The target is a type II toxin-antitoxin system HicA family toxin from Acidobacteriota.

Target sequence, possibly a single domain of the protein: MSKCEKLLAKAKGSTNNFRFADLCKLAECYGWDLKNQEGSHRIYKNAELDVTHGCRQTFQNENGKAKPYQVKQLLSAIEHLEVKNEK

Starting nanobody, numbered sequentially along the chain: QVQLQESGGGLVQPGGSLRLSCAASGFTSPIFIMRWYRQAPGEEREFVAFIILTSGTINYADSVKGRFTISRDNGKNTLYLQMNSLKPEDTAVYFCVARDDDTRTSWGQGTQVTVSS

Modelled complex:
Amino acid sequence: MSKCEKLLAKAKGSTNNFRFADLCKLAECYGWDLKNQEGSHRIYKNAELDVTHGCRQTFQNENGKAKPYQVKQLLSAIEHLEVKNEK
Amino acid sequence: QVQLQESGGGLVQPGGSLRLSCAASGFTSPIFIMRWYRQAPGEEREFVAFIILTSGTINYADSVKGRFTISRDNGKNTLYLQMNSLKPEDTAVYFCVARDDDTRTSWGQGTQVTVSS
């Protein structure tokens, strides 16, 4: 199992103690790129999705932890990627 | 050392077809996702298509959906882009991009596609 697949599985298993760095890395695995950083906020964009499917993700660093709802939002956007052109 | 080598670009008439190839070698971590991007002069790079190599998940930009087909060769990390029904708007340098399991991104040097009468 790849590191990217392990990160996805970890996030699906628990959103409450997910590290901020791991959230950023999970997004990067699936095609989000860092576009801007403002204080504790990072803004990621994935050109493969439209606005309604989570092309923009904003992550906040809370003392090294990710906010659970932001993990959930990324997971939903990854699900849309995996379904959009499924064969 | 990591290498991405694109090929298959050229000049083609509107309505024509081209097949781009990208050979990947030298990766020390498994490649997770491979993509095609394109860039026309004076414009930002634009996503074209991706494939997630572990799951086989494929996705296309709306502007190319139904005309372009992404695929890969088993066991050789070679990525293809079959481009049909080409339009002048498809004129660009096409880049192969690989992101490995450590989120390291590698870009090819690009191959020119020109669609003109």

All structures here are computer models, and all effects on binding are predicted from them rather than measured.

According to the prediction, D102H in CDR3 makes the binder worse at holding the target. The original aspartate forms a salt bridge with target K3, whereas the histidine candidate cannot be placed with confidence. Losing the negative charge beside that lysine is the likely cost, and the starting design remains the current lead.

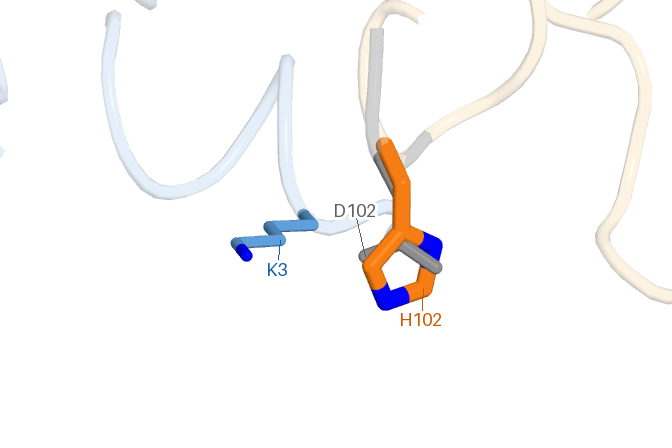
D102H beside target K3, with the old side chain in gray, the new one in orange and target residues in blue. Here and below, any dashes link polar atoms that lie close in one sampled model; the description keeps to bonds found in a majority of the models.

Grafting N59W in CDR2 and R99S in CDR3 onto the current lead greatly loosens its predicted grip. Binder N59 rests against target K84, while R99 forms a salt bridge with target D33 and hydrogen bonds to the backbone of E28 and W32. Serine cannot span these partners and tryptophan may be too bulky, but without a reliable model the two effects cannot be separated.

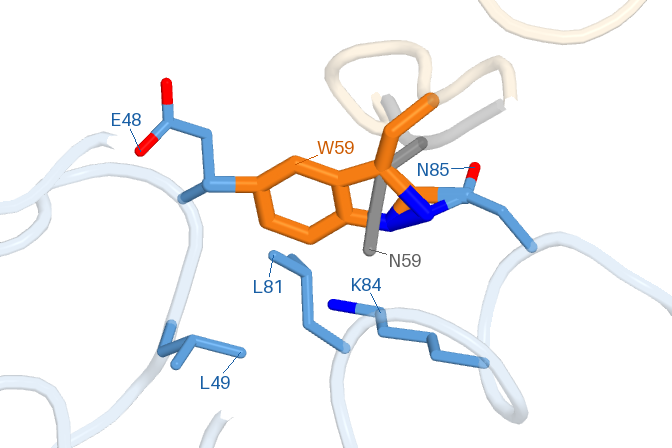
N59W with target E48, L49, L81, K84 and N85.

The predicted outcome of F50I in CDR2 is essentially no change in engagement. Phenylalanine lies against target E48 and L81, and isoleucine keeps only the E48 contact. The aromatic ring therefore seems dispensable when another hydrophobic group replaces it. The current lead keeps F50.

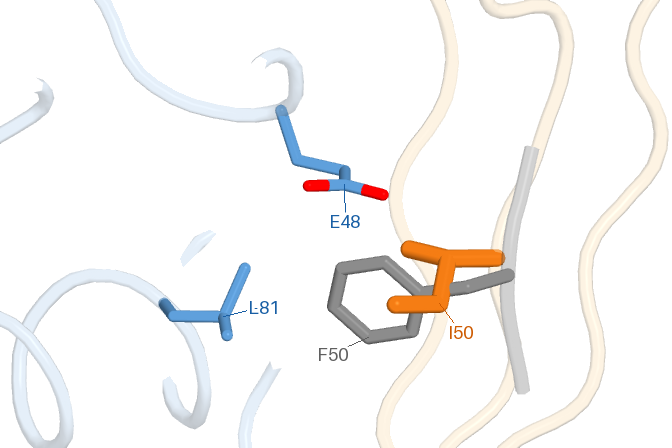
F50I with target E48 and L81.

For modelled binding, F32S in CDR1 together with R99M is strongly detrimental. The binder's F32 ring sits against target C4, C29 and Y30, a hydrophobic patch that serine could hardly cover. Methionine has much of arginine's length but neither its charge nor its hydrogen bond donors. The candidate's placement is uncertain, and either mutation could be responsible.

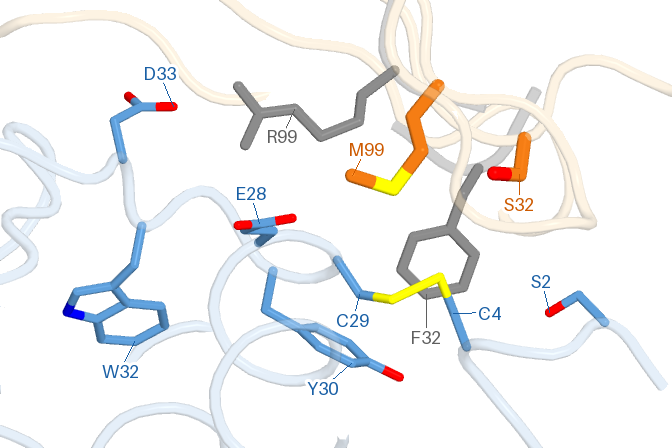
R99M and F32S with target S2, C4, E28, C29, Y30, W32 and D33.

Combining T57Q in CDR2 with T103D in CDR3 pushes predicted binding sharply downward. Binder T57 only grazes target L81 and E82, while T103 contacts target K25, E28 and C29 and hydrogen bonds to E28. An aspartate here could be repelled by that glutamate, although no dependable model emerges to confirm this or to clarify the glutamine's part.

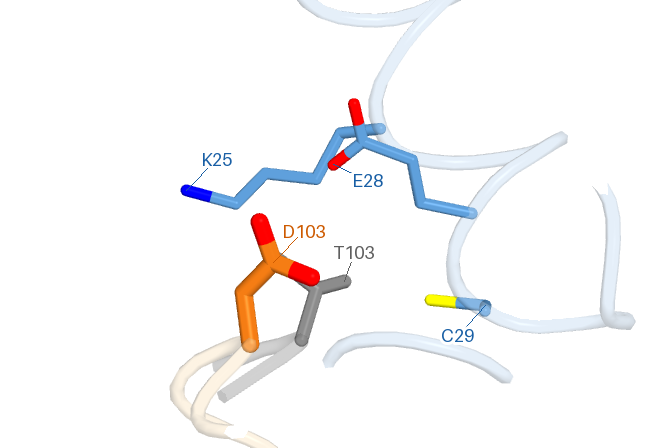
T103D laid onto the earlier design's pose, with target K25, E28 and C29.

The prediction is that F50Q with R99H makes the binder much worse at holding the target. Glutamine puts a polar group where the ring met target E48 and L81. Histidine, shorter than arginine and mostly uncharged, is poorly suited to bridging target D33 and the nearby backbone. Both explanations are tentative, since the model settles on no clear arrangement.

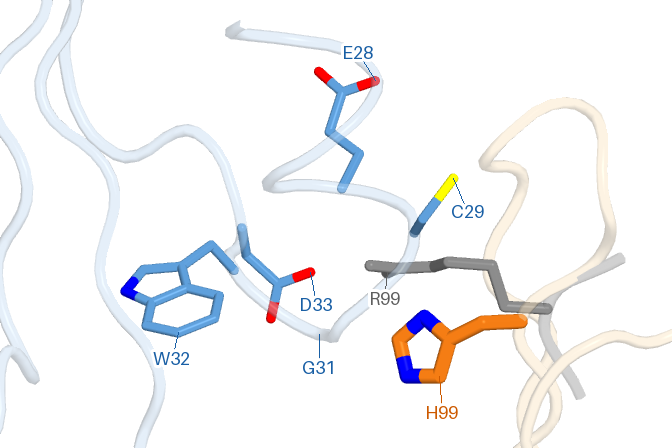
R99H with target E28, C29, G31, W32 and D33.

Introducing T57A improves the current lead's predicted grip. Where threonine only skimmed target L81 and E82, alanine sits against E82. Binder S55 also gains a hydrogen bond to E82, while binder T54 loses its bond to target E5. The smaller side chain may let CDR2 settle closer to this helical part of the target. This candidate becomes the current lead.

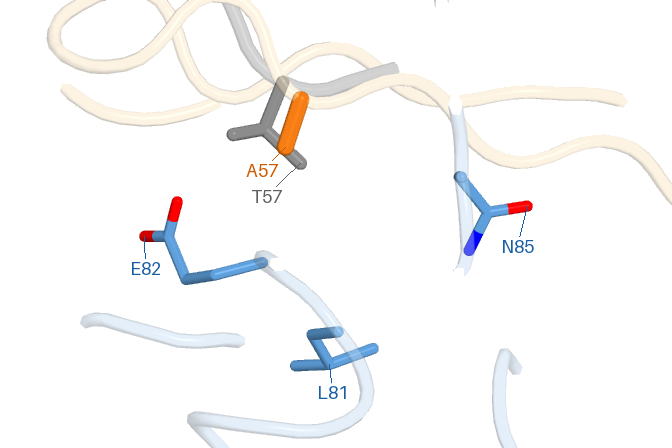
T57A with target L81, E82 and N85.

The computed outcome of N59I with T103A is a large improvement in engagement. In the current lead, binder N59 touches and hydrogen bonds to target N85. Isoleucine instead lies against target E48, L81 and K84, where leucine and the carbon stretches of the charged side chains plausibly suit a hydrophobic partner. A103 gives up threonine's hydrogen bond to target E28 and its contact with K25, but still meets E28 and C29.

Elsewhere, binder I58 gains a backbone-to-backbone hydrogen bond with target E86, F32 reaches target E5, and T54 recovers its bond to E5. The credit belongs to the pair, and both mutations join T57A in the current lead.

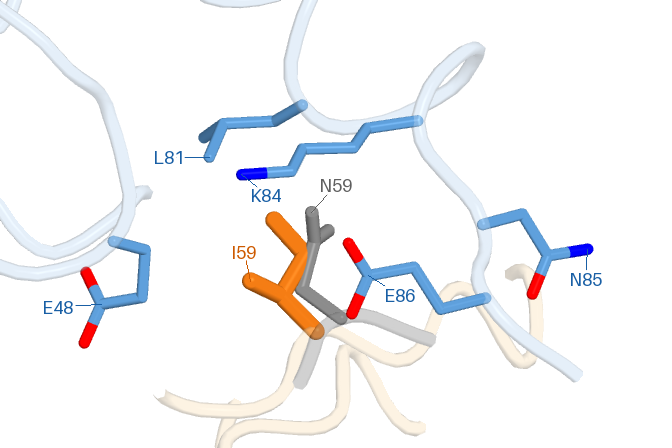
N59I with target E48, L81, K84, N85 and E86.

For predicted binding, F50R with D102S is very detrimental. Arginine forms a salt bridge with target E48 and a hydrogen bond to the L81 backbone, but loses phenylalanine's packing against L81. S102 lacks the salt bridge to target K3, leaving a hydrogen bond from its backbone to target K25. The new polar contacts apparently fail to repay these losses, perhaps because bringing a charge into a packed site costs favorable contact with water.

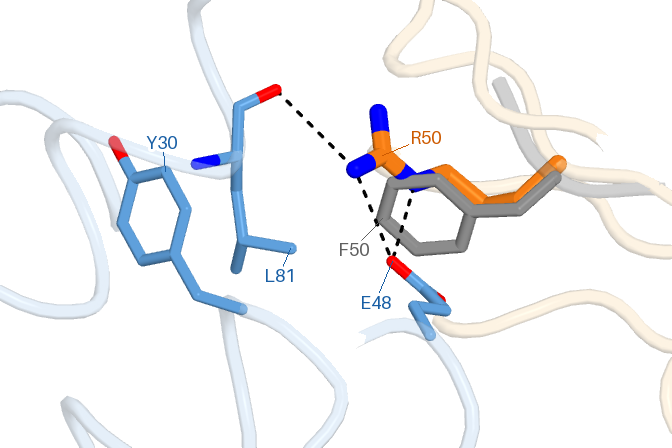
F50R with target Y30, E48 and L81.

Together, I58K in CDR2 and R99L drive expected binding steeply downward. Binder I58 hydrogen bonds through its backbone to target N85 and E86 and leans on K87, so a lysine would bring like charges together. Leucine can make none of R99's side-chain bonds to target E28, W32 and D33. With no trustworthy structure for the candidate, either could account for the result.

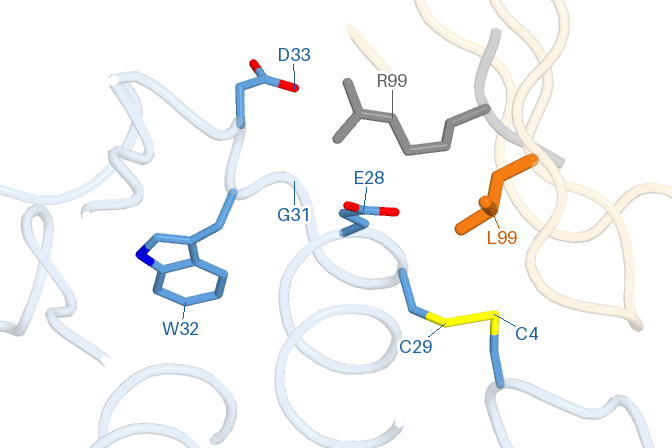
R99L with target C4, E28, C29, G31, W32 and D33.

According to the model, S29R in CDR1 with D102Q leaves the binder worse at holding the target. Binder S29 brushes target K3, and arginine finds no lasting contact. Q102 bonds through its backbone to target K25 but has no salt bridge to K3. Neighboring binder D101 also loses its packing on K3 and its bond to the target C4 backbone, and T54 loses its bond to target E5. The loss again fits a preference for an acid at binder position 102.

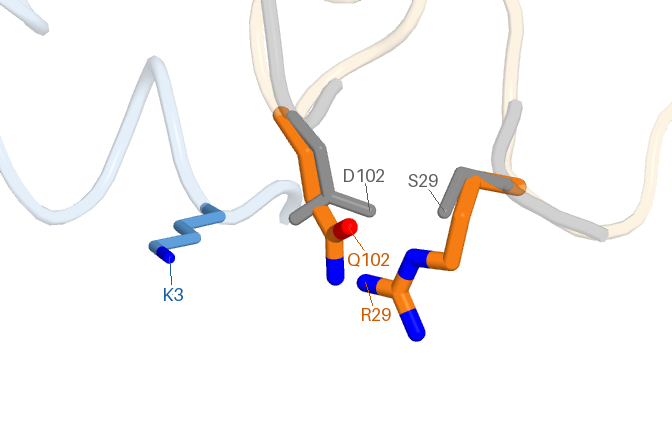
D102Q and S29R with target K3.

Grafting I33N in CDR1 and I58T onto the current lead markedly weakens its modelled grip. Binder I33 lightly touches target C29, Y30 and G31, and asparagine adds a hydrogen bond to the C29 backbone. T58, however, only grazes target K84 and N85, without isoleucine's backbone bonds or its contact with K87. Binder R35 also stops packing against target G31. One new bond seems too little to offset these losses.

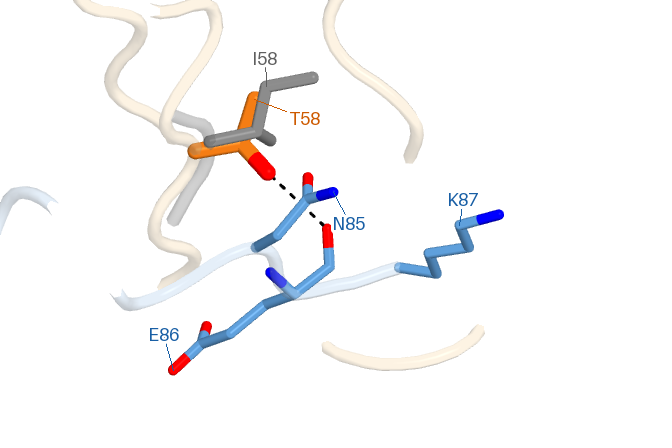
I58T with target N85, E86 and K87.

The predicted result of I33T with R99S is a loss of engagement. Threonine, like asparagine, bonds to the target C29 backbone. Serine keeps a bond to the target E28 backbone but loses those to W32 and D33, and binder R35 loses its salt bridge with target E48. The binder can thus still be placed without R99, but the loss of two salt bridges probably outweighs the gains, which include new packing against target Y30 and K25.

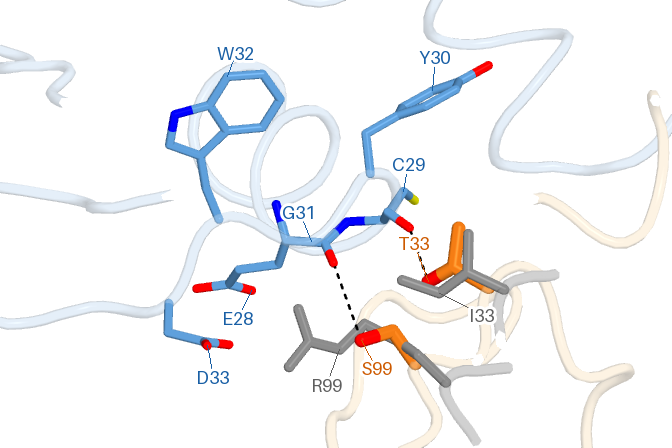
R99S and I33T with target E28, C29, Y30, G31, W32 and D33.

For computed binding, I59N with D100T in CDR3 is highly detrimental. The restored asparagine trades packing against target E48, L81 and K84 for a hydrogen bond to the L81 backbone. Binder D100 only skims target C4, and threonine makes no consistent contact. Binder R35 also parts from target G31, and S55 loses its bond to target E82. The lost contacts point toward position 59, though D100T may contribute.

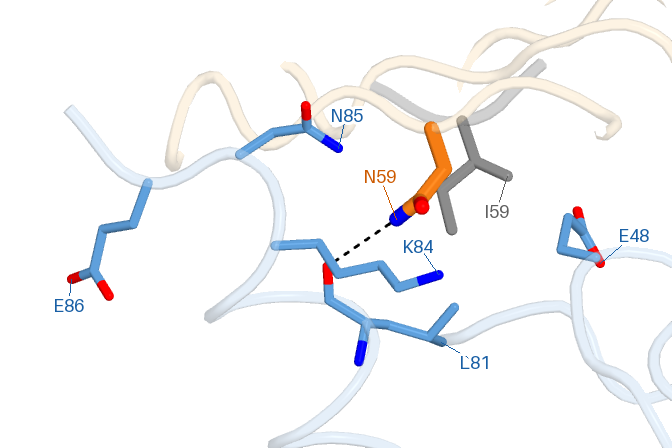
I59N with target E48, L81, K84, N85 and E86.

T54S in CDR2 leaves predicted binding about where it was. Serine retains the hydroxyl and the hydrogen bond to target E5, while giving up threonine's packing against that residue. The methyl group appears to matter little, and the current lead stays as it is.

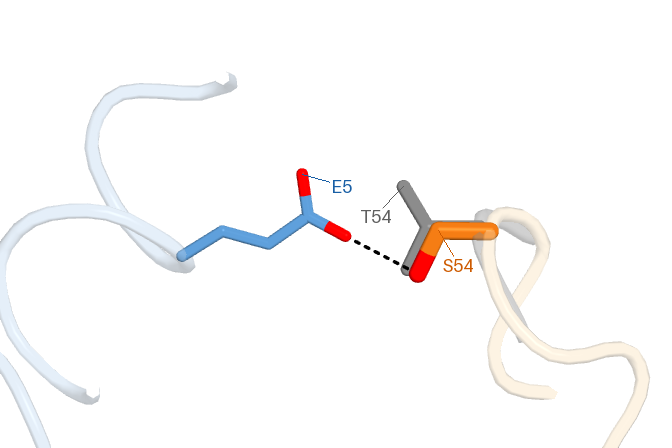
T54S with target E5.

By the prediction, F50D with A57I makes the binder far worse at holding the target. Aspartate loses the contact with target L81 and places a negative charge close to target E48, which suggests repulsion. I57 meets target E82 and N85 just as alanine does, so its bulk adds no partners. Hydrogen bonds from binder S55 to target E82 and from the binder Y60 backbone to target E86 also disappear.

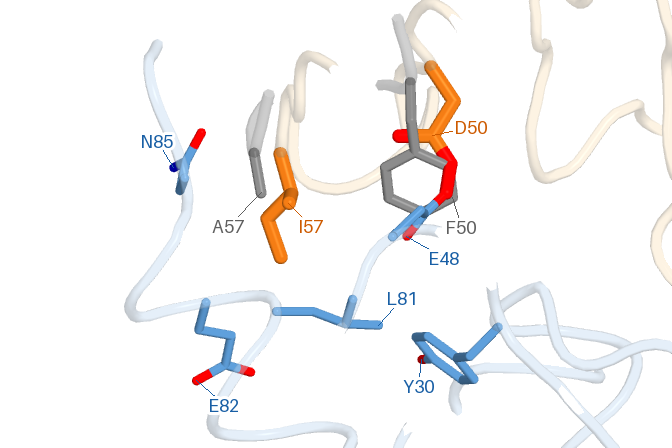
A57I and F50D with target Y30, E48, L81, E82 and N85.

Adding S55D in CDR2 and D101F in CDR3 to the current lead severely loosens its expected grip. Binder S55 hydrogen bonds to target E82, which would tend to repel an aspartate. Binder D101 bonds to target S2 and the backbone of K3 and C4, likely capping the start of a helix as phenylalanine cannot. The candidate has no convincing placement, so neither explanation can be singled out.

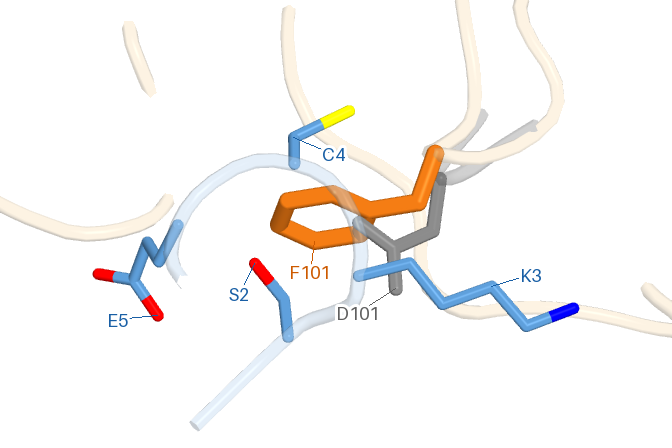
D101F laid onto the earlier design's pose, with target S2, K3, C4 and E5.

The modelled outcome of A57N with I59N is a large loss of engagement. N57 still touches target E82 and bonds to its backbone. N59 bonds to the target L81 backbone and touches N85, but lacks isoleucine's broader packing. As in the earlier I59N candidate, binder R35 leaves target G31 and S55 loses its bond to E82. This recurrence strengthens the inference that position 59 needs hydrophobic contact more than a hydrogen bond.

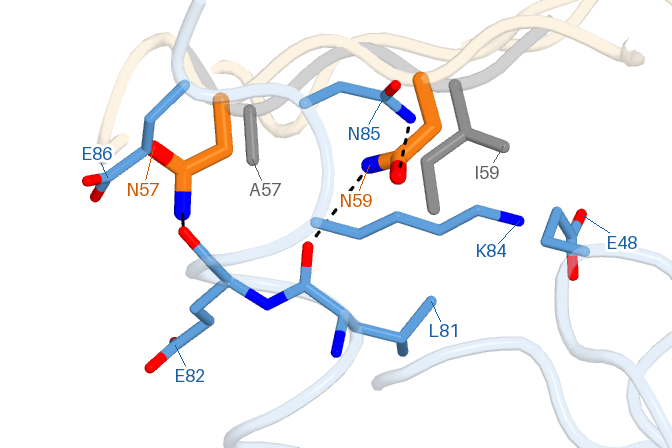
I59N and A57N with target E48, L81, E82, K84, N85 and E86.

For predicted binding, I52L in CDR2 with T54S is beneficial. Leucine keeps isoleucine's contact with target Y30 and also reaches E82, while S54 rests against target E5 without a hydrogen bond. Binder I33 now packs against Y30, and S55 lies against E82 and switches its bond to that residue's backbone, although I58 leaves target K87. Since T54S alone was neutral, leucine's different branching is the likelier source of the gain, though the two may cooperate. Both mutations are carried forward.

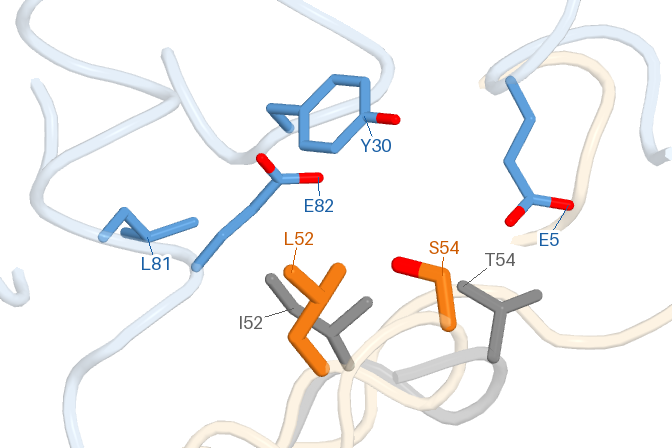
I52L and T54S with target E5, Y30, L81 and E82.

This candidate is the best overall. It carries I52L, T54S, T57A, N59I and T103A, has a confidently modelled interface, and is predicted to bind far better than the starting design.

Final sequence: QVQLQESGGGLVQPGGSLRLSCAASGFTSPIFIMRWYRQAPGEEREFVAFILLSSGAIIYADSVKGRFTISRDNGKNTLYLQMNSLKPEDTAVYFCVARDDDARTSWGQGTQVTVSS

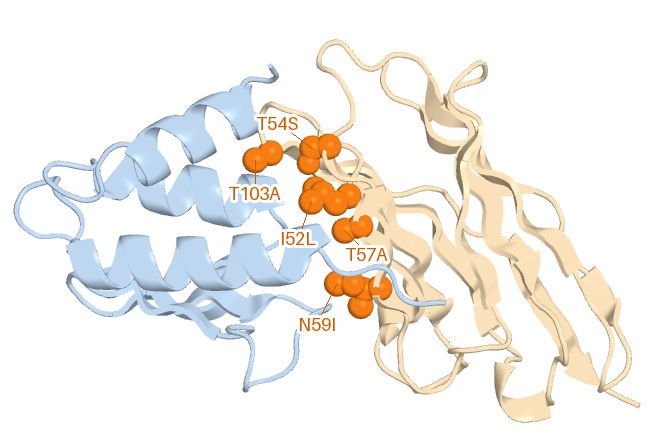
The final complex, with the target in pale blue, the binder in pale orange and the side chains that differ from the start as orange spheres.

For this target, the predictions favor a hydrophobic center bordered by well-matched charges. Binder F32, I33 and L52 gather around target Y30, while F47, F50 and I59 cover target E48 and its surroundings. Position 50 accepts phenylalanine or isoleucine, and isoleucine appears preferable to asparagine at 59. Small residues suit 54, 55, 57 and 103, and the binder backbone at 58 and 60 hydrogen bonds to the target's tail around E86.

Among the charges, the models favor keeping binder R99 for target D33 and the adjacent backbone, R35 for E48, D102 for K3, and D101 for the start of the first helix. Framework K65 adds a salt bridge to target E86. The changes to avoid are removing these charges, placing acids at 50, 55 or 103 beside target glutamates, enlarging position 57, and exchanging hydrophobic packing for isolated polar bonds. Most of these warnings come from paired mutations, so they are less certain for any one position.